The target is the head-to-tail stopper from Actinomycetes.

Target sequence: MRIDSPLPFHGNVVWLTREQGGRDTGPPPTPPDQDYAATGFVPPANATTGLASIVLRVQDRKAWRSPADAAWLVADNVPPHRVTDGDVIVLTEGRREVGYFHVEFVDPVV

Starting minibinder sequence: MRSEKELEDLVRAFIDQVKEDLANATTPAEAELIKQQIVNFLEDNADDYSGSEIVELAKVAQEAIDRLN

This is the structural model for those sequences.
């Protein structure tokens, strides 16, 4: 499933290896016609104070590092979930940190 | 090192966030993507949750998809 809404966060995803605590099977093998869905938070918030569902559209789904576009799935871009240029979103699957999304820029609000 | 209590808090935060997002989802696509994150979680993390919690989350996600279609 791909979301129809715009993906306003633009940057790069970096996946953690199993040894670093990430996914056992490596980068998520999301089919090209689907978006990757997870949860995430933006430091200084953490998984208990600022967790929200996030969707990523990853350009190279086999790579450990890839350009990607992202959006909060349901949450608004306001505290505690506010994302601005240069932020890092910590990607999680349950209690496991699986990657980082490095935000290069966020689309302006119209 | 994360303590057992710290890990329990993370699991609770995940469950609570998924339930909140399902309640706030307004399209079938949003509900399907929340269901997909539960599936992704199950691949690597099922031992963190009881089987009944996982089944409950999957059912709530499927019910949201059915209502929004």
């Amino acid at each position: 499933m791909r979301i129809d809404s715009p993906l306003p966060f633009h940057g790069n995803v970096v996946w953690l290896t199993r040894e670093q605590g990430g996914r056992d099977t490596g980068p998520p093998p999301t089919p090209p016609d689907q978006d990757y869905a997870a949860t995430g938070f933006v430091p200084p918030a953490n998984a208990t104070t600022g967790l929200a569902s996030i969707v990523l559209r990853v350009q190279d789904r086999k790579a450990w590092r890839s350009p990607a576009d992202a959006a909060w799935l349901v949450a608004d871009n306001v505290p505690p979930h506010r994302v601005t240029d240069g932020d890092v979103i910590v990607l999680t699957e349950g209690r496991r940190e699986v990657g980082y999304f490095h935000v290069e820029f966020v689309d302006p609000v119209v | 090192m994360r303590s057992e209590k710290e890990l329990e808090d993370l699991v609770r935060a995940f469950i609570d966030q998924v339930k909140e997002d399902l309640a706030n989802a307004t399209t079938p696509a949003e509900a399907e993507l929340i269901k997909q994150q539960i599936v992704n979680f199950l691949e690597d993390n099922a031992d963190d949750y009881s089987g009944s919690e996982i089944v409950e989350l999957a059912k709530v996600a499927q019910e949201a998809i059915d209502r929004l279609n």

All structures and binding outcomes here are computational estimates, with no measurements behind them.

What does A13L+D48E do to the starting binder?

Result: Predicted binding is about the same, so the starting design remains the baseline, the best design so far, from which each mutant is made. In helix 1, the larger L13 keeps alanine's contact with target T48 and also reaches A47. In a loop, E48 preserves the salt bridge to target R95 but no longer packs against it.

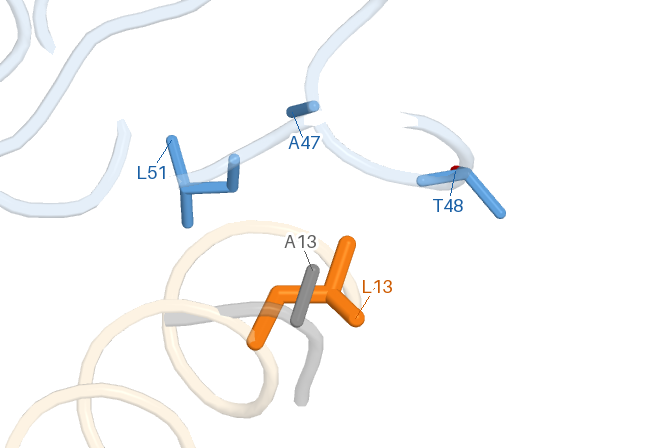
A13L beside target A47, T48 and L51, with the old side chain gray, the new one orange and target residues blue. Dashes in these pictures mark polar contacts in a single prediction; the text goes by what most predictions agree on, which may be fewer bonds.

How does the binder fare with D21N+F41R?

Result: It is predicted to bind far more weakly. In the baseline, D21 in helix 1 hydrogen-bonds to the side chain and backbone of target S53, while F41 in helix 2 lies against target G94. The mutant cannot be placed reliably. Removing a charged hydrogen-bond acceptor or replacing a flat ring with a charged chain could each be responsible.

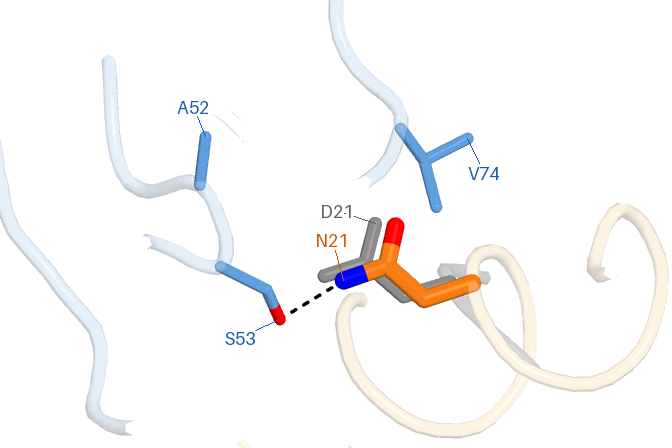
D21N with target A52, S53 and V74.

What happens with A13M+Q37R?

Result: This mutant is predicted to bind far worse, and its position on the target is uncertain. Binder Q37, in helix 2, normally fits against target A37 and A38 and hydrogen-bonds to S53. Arginine may be too long or too charged for that spot, though the methionine introduced near target T48 could also contribute.

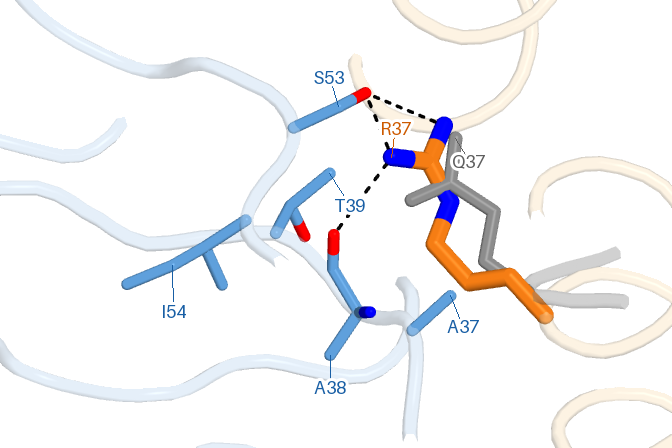
Q37R among target A37, A38, T39, S53 and I54.

How does A29R+E32P, in helix 2, compare with the baseline?

Result: Weaker binding is predicted. Both original residues touch target M1. P32 still does, while R29 trades that contact for a salt bridge with target D4. Other contacts form farther along the helix, but binder L33 and N40 both lose their hold on target A37. Proline lacks the backbone NH that helps hold a helix together, so it may cost more than the salt bridge adds.

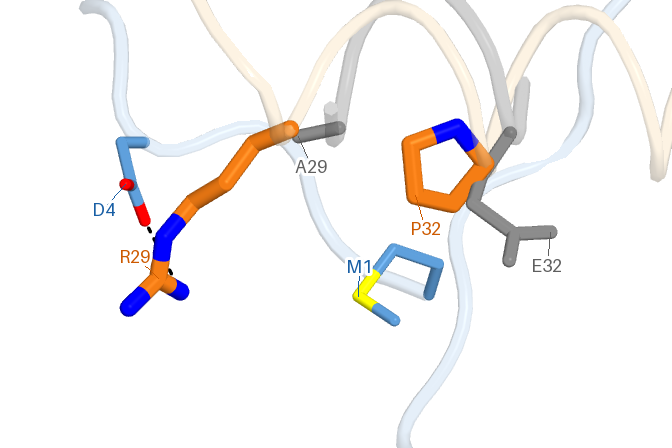
A29R+E32P near target M1 and D4.

What is the effect of Q17L+E32V?

Result: The pair is predicted to bind worse. Binder Q17, in helix 1, rests on target L51 and A52, and binder E32 on target M1. Nonpolar replacements might seem suited to such neighbors, but no dependable bound arrangement emerges to show how they fit. Valine's low preference for helices is one possible cost.

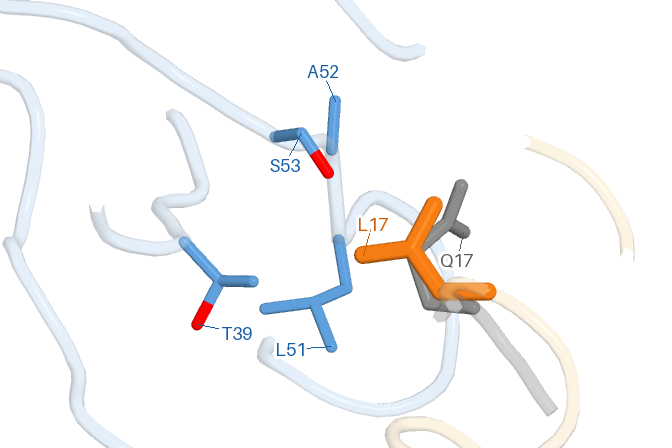
Q17L alongside target T39, L51, A52 and S53.

What follows from A25R+D44E?

Result: Binding is predicted to be much weaker, with no trustworthy model of the complex. In the baseline, loop residue A25 only grazes target V74. Binder D44, in helix 2, hydrogen-bonds through its backbone to target R96 and sits near the acidic target residues D24 and E93. A longer acid might sharpen that repulsion, or the bulky R25 might crowd the interface.

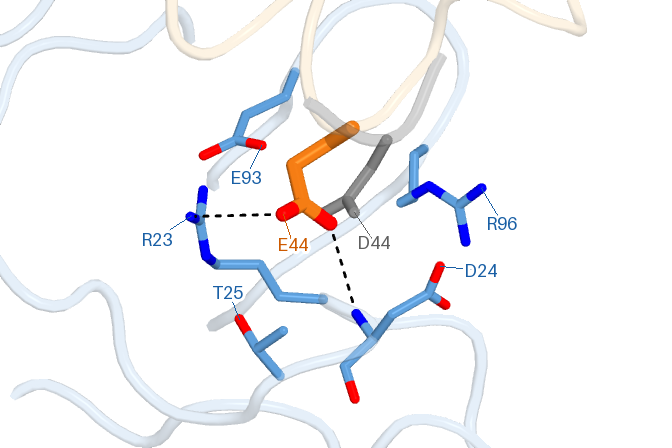
D44E with target R23, D24, T25, E93 and R96.

How does A13V+N40Y turn out?

Result: The mutant is predicted to bind more weakly, and its contacts cannot be assigned with confidence. Binder N40, in helix 2, hydrogen-bonds to the backbone of target A37, a link that the much larger tyrosine may not reproduce. Valine at binder position 13, by target T48, also favors a helix less than alanine does.

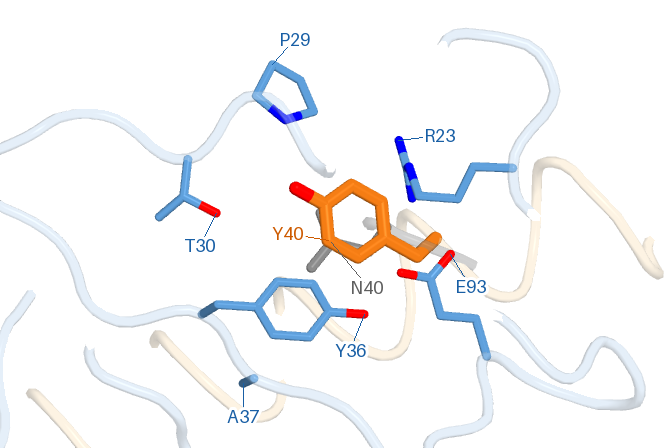
N40Y near target R23, Y36, A37 and E93.

What does R2D+L33E change?

Result: Far worse binding is predicted. Binder L33, in helix 2, nestles in a mostly nonpolar patch of target M1, I3, D35, A37, V55 and L73. Glutamate would bury a charge there, next to an acid. R2D also reverses the charge of a loop residue that forms a salt bridge with target E97. Either is a plausible cause, but the mutant has no reliable placement to check.

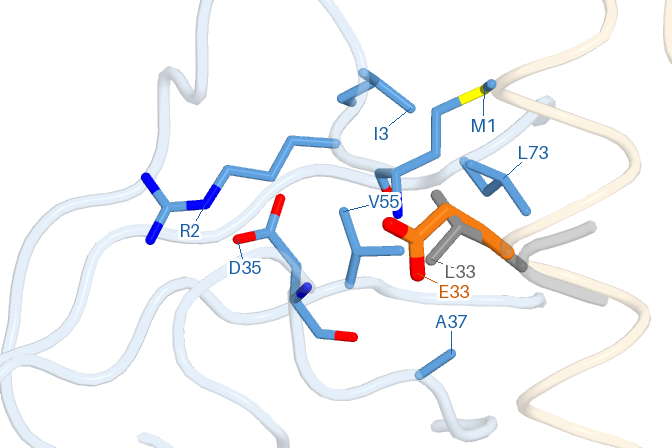
L33E amid target M1, I3, D35, A37, V55 and L73.

And what of E32I+L33I?

Result: This mutant is predicted to bind far more weakly, with its binding mode unresolved. Isoleucine keeps binder position 33 nonpolar but branches closer to the backbone, which suggests that the patch around target V55 and L73 may select for shape as well. The neighboring swap, by target M1, adds a second such branch to helix 2 and may share the blame.

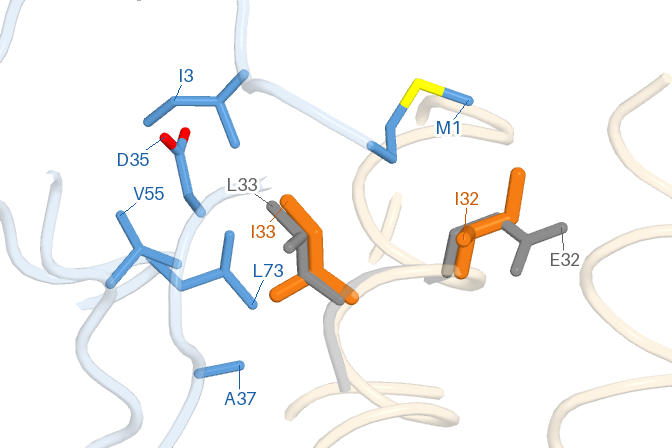
E32I+L33I with target M1, I3, D35, A37, V55 and L73.

Where does D9Q+Q17W+Q37L stand against the baseline?

Result: It is predicted to bind worse. Binder position 9 loses its faint touch on target T48. W17 spreads over target T49, G50, L51 and H81 but leaves A52. L37 still lies against target A37 and A38, and it touches S53 without being able to hydrogen-bond. The ring's broader reach does not yield a better design in this combination.

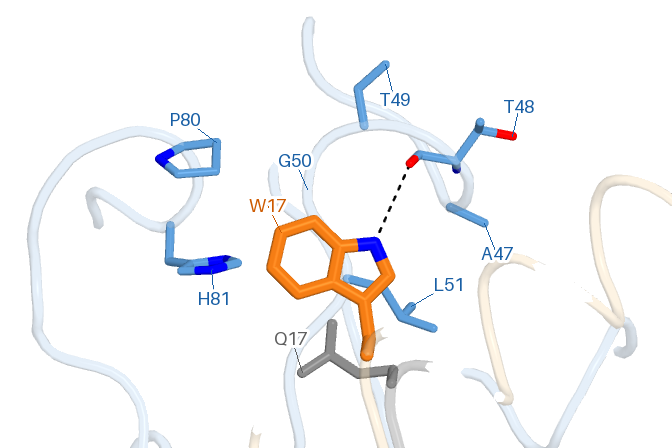
Q17W near target T49, G50, L51 and H81.

What comes of Q17Y+A29N?

Result: The prediction is for weaker binding. Y17 retains target L51 and A52, reaches S53 and hydrogen-bonds to N77. N29 leaves target M1 to hydrogen-bond with D4 and the backbone of R2. Meanwhile, binder D21 exchanges its bond to the target S53 backbone for one to N77. These contacts look mostly favorable and do not explain the decline.

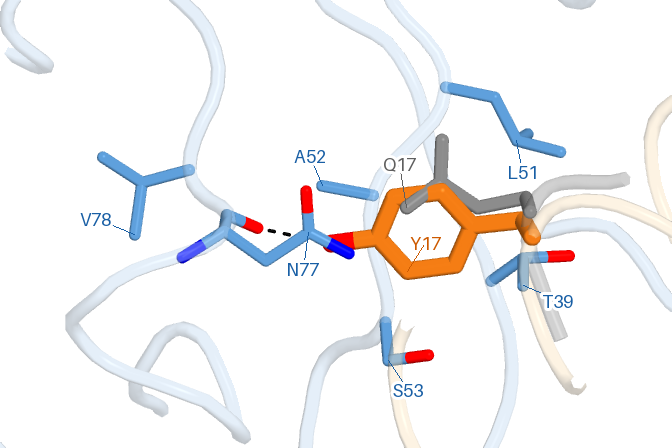
Q17Y beside target L51, A52, S53 and N77.

How does helix 1 take to L7I+D9N+Q17L?

Result: The mutant is predicted to bind worse and has no convincing docked structure. In the baseline, L7 leans on target R95, D9 brushes target T48 and Q17 meets target L51 and A52. Both mutants containing Q17L have fared worse, hinting that leucine is a poor fit, although it is never tested alone.

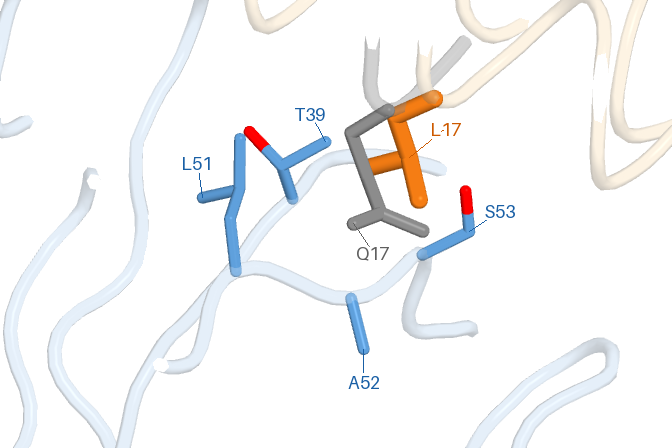
Q17L with target T39, L51, A52 and S53.

What happens when the binder carries Q17N+I34V?

Result: Predicted binding is essentially unchanged, and the starting design is still the baseline. The shorter N17 gives up target L51, keeps A52 and hydrogen-bonds to S53. In helix 2, V34 scarcely reaches target L73, which isoleucine rested against. Binder Q36 gains a bond to the target A37 backbone as binder D21 loses its bond to the target S53 backbone, so gains and losses may cancel.

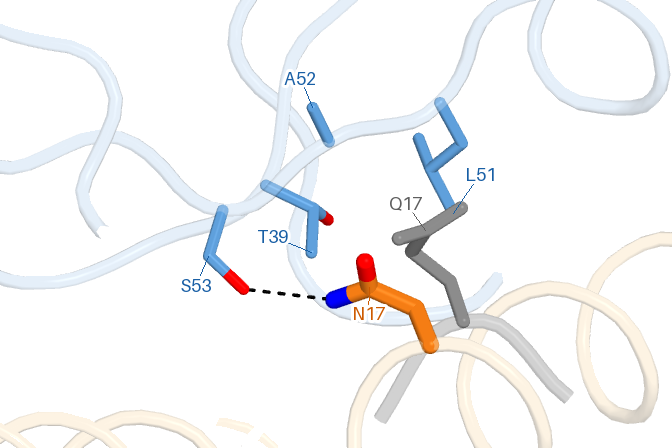
Q17N next to target T39, L51, A52 and S53.

How does R2H+E20K+E30Q fare?

Result: It is predicted to bind far more tightly and becomes the baseline. In helix 1, E20 had no lasting contact, whereas K20 lies against target N77 and hydrogen-bonds to it through its own backbone. Binder D21 and N24 also gain bonds to N77. In helix 2, E30 simply touched target L73, but Q30 hydrogen-bonds to its backbone, and binder Q36 gains a bond to the target A37 backbone.

There are losses too. H2 drops the salt bridge to target E97, and binder D21, L33 and I34 lose their respective contacts with the target's S53 backbone, I3 and L73. The network around N77 and glutamine's ability to donate a hydrogen bond plausibly outweigh these, but no single swap can be credited.

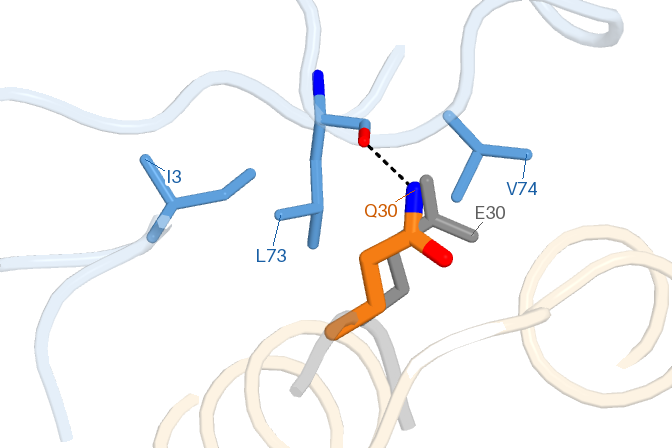
E30Q beside target I3, L73 and V74.

What does Q17N+Q37M+R67A do to this baseline?

Result: The mutant is predicted to bind more weakly. N17 leaves target L51 and hydrogen-bonds to S53 and N77, while binder K20 and N24 lose their bonds to N77. M37 sits against target A37, A38 and S53 without glutamine's hydrogen bonds to the last two. Binder position 67, in helix 3, has no stable target contact before or after. Disturbance around N77 is one possible explanation.

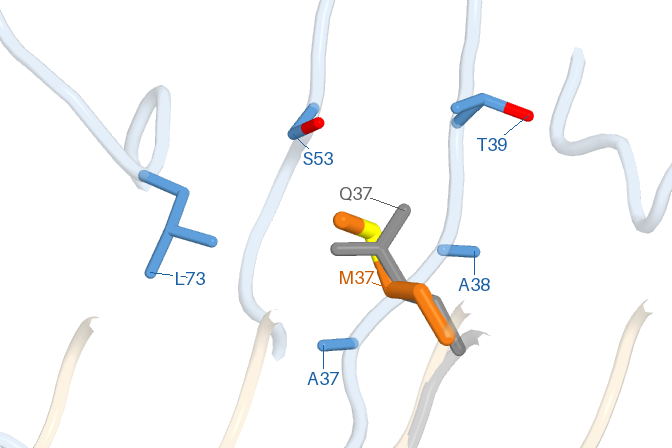
Q37M among target A37, A38, T39, S53 and L73.

What is the outcome of D21R+Q30D?

Result: Much worse binding is predicted, and the mutant's docking is uncertain. Binder D21 hydrogen-bonds to target S53 and N77 and touches V74, a role that a long, positive arginine is unlikely to fill. D30 is shorter than glutamine and lacks its amide donor, so the bond to the target L73 backbone is probably lost as well.

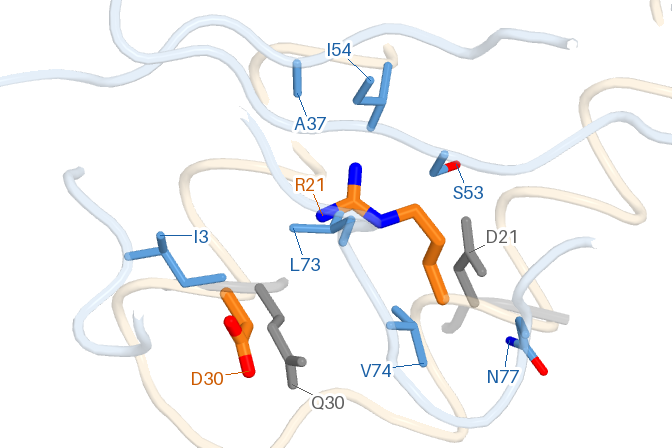
D21R+Q30D laid onto the baseline's pose, near target S53, L73, V74 and N77.

How does L7I+Q37M compare?

Result: This mutant is predicted to bind better, and both swaps are kept. I7 touches target R95 as leucine did. M37 again gives up glutamine's hydrogen bonds and packs against target A37, A38 and S53, where a flexible nonpolar chain may fit well. Binder Q17 now reaches target T39, and binder D44 gains a salt bridge to target R23 and a backbone bond to R96. Binder V11 and N45 each lose a contact with target R95. Both swaps appeared earlier in mutants that fared worse, so the accompanying swaps seem to matter, and neither earns the credit alone.

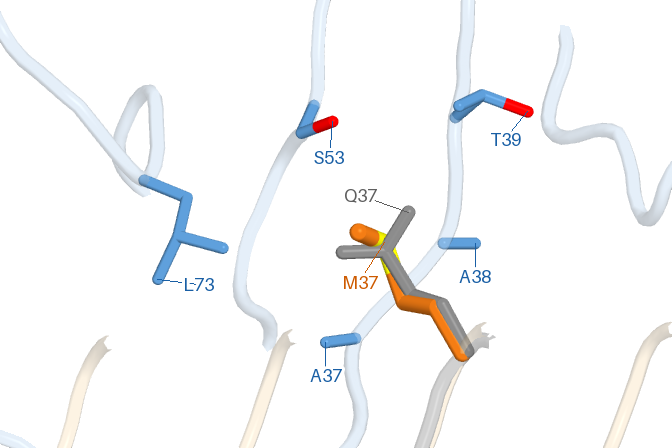
Q37M with target A37, A38, T39, S53 and L73.

The best design overall carries R2H+L7I+E20K+E30Q+Q37M and is predicted to bind far more tightly than the start.

Final sequence: MHSEKEIEDLVRAFIDQVKKDLANATTPAQAELIKQMIVNFLEDNADDYSGSEIVELAKVAQEAIDRLN

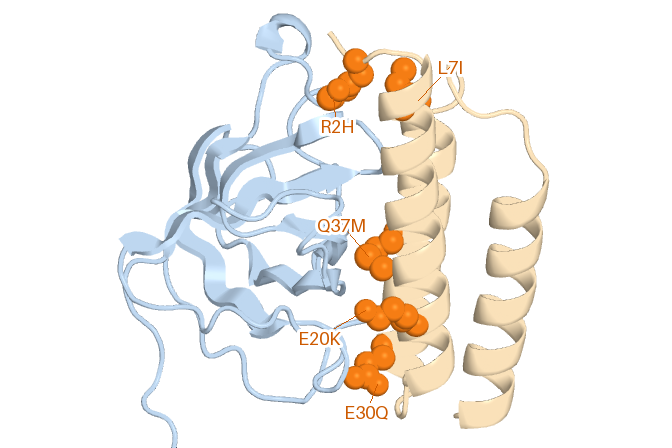
The whole final complex, with the target pale blue, the binder pale orange and side chains that differ from the start as orange spheres.

Against this target, the predictions favor two helices that combine nonpolar packing with well-placed hydrogen bonds. Binder L33 covers target A37, V55 and L73, a flexible M37 (together with I7) is favored by target A37, A38 and S53, and the rings of binder F14 and F41 lie over target G94. On the polar side, they favor a short acid at binder position 21 for target S53 and N77, binder K20 and N24 around that same N77, and amides at binder positions 30 and 36 to engage the target backbone. Binder I7 and L10 offer target R95 a nonpolar surface, while the binder acids D44 and D48 pair with target R23 and R95 respectively.

What to avoid is less certain, because every mutant combines swaps. The predictions disfavor binders that replace D21 or L33, put arginine at 37, place leucine or an aromatic ring at 17, or put proline, valine or isoleucine at 32. Extra contacts alone are no assurance of tighter predicted binding.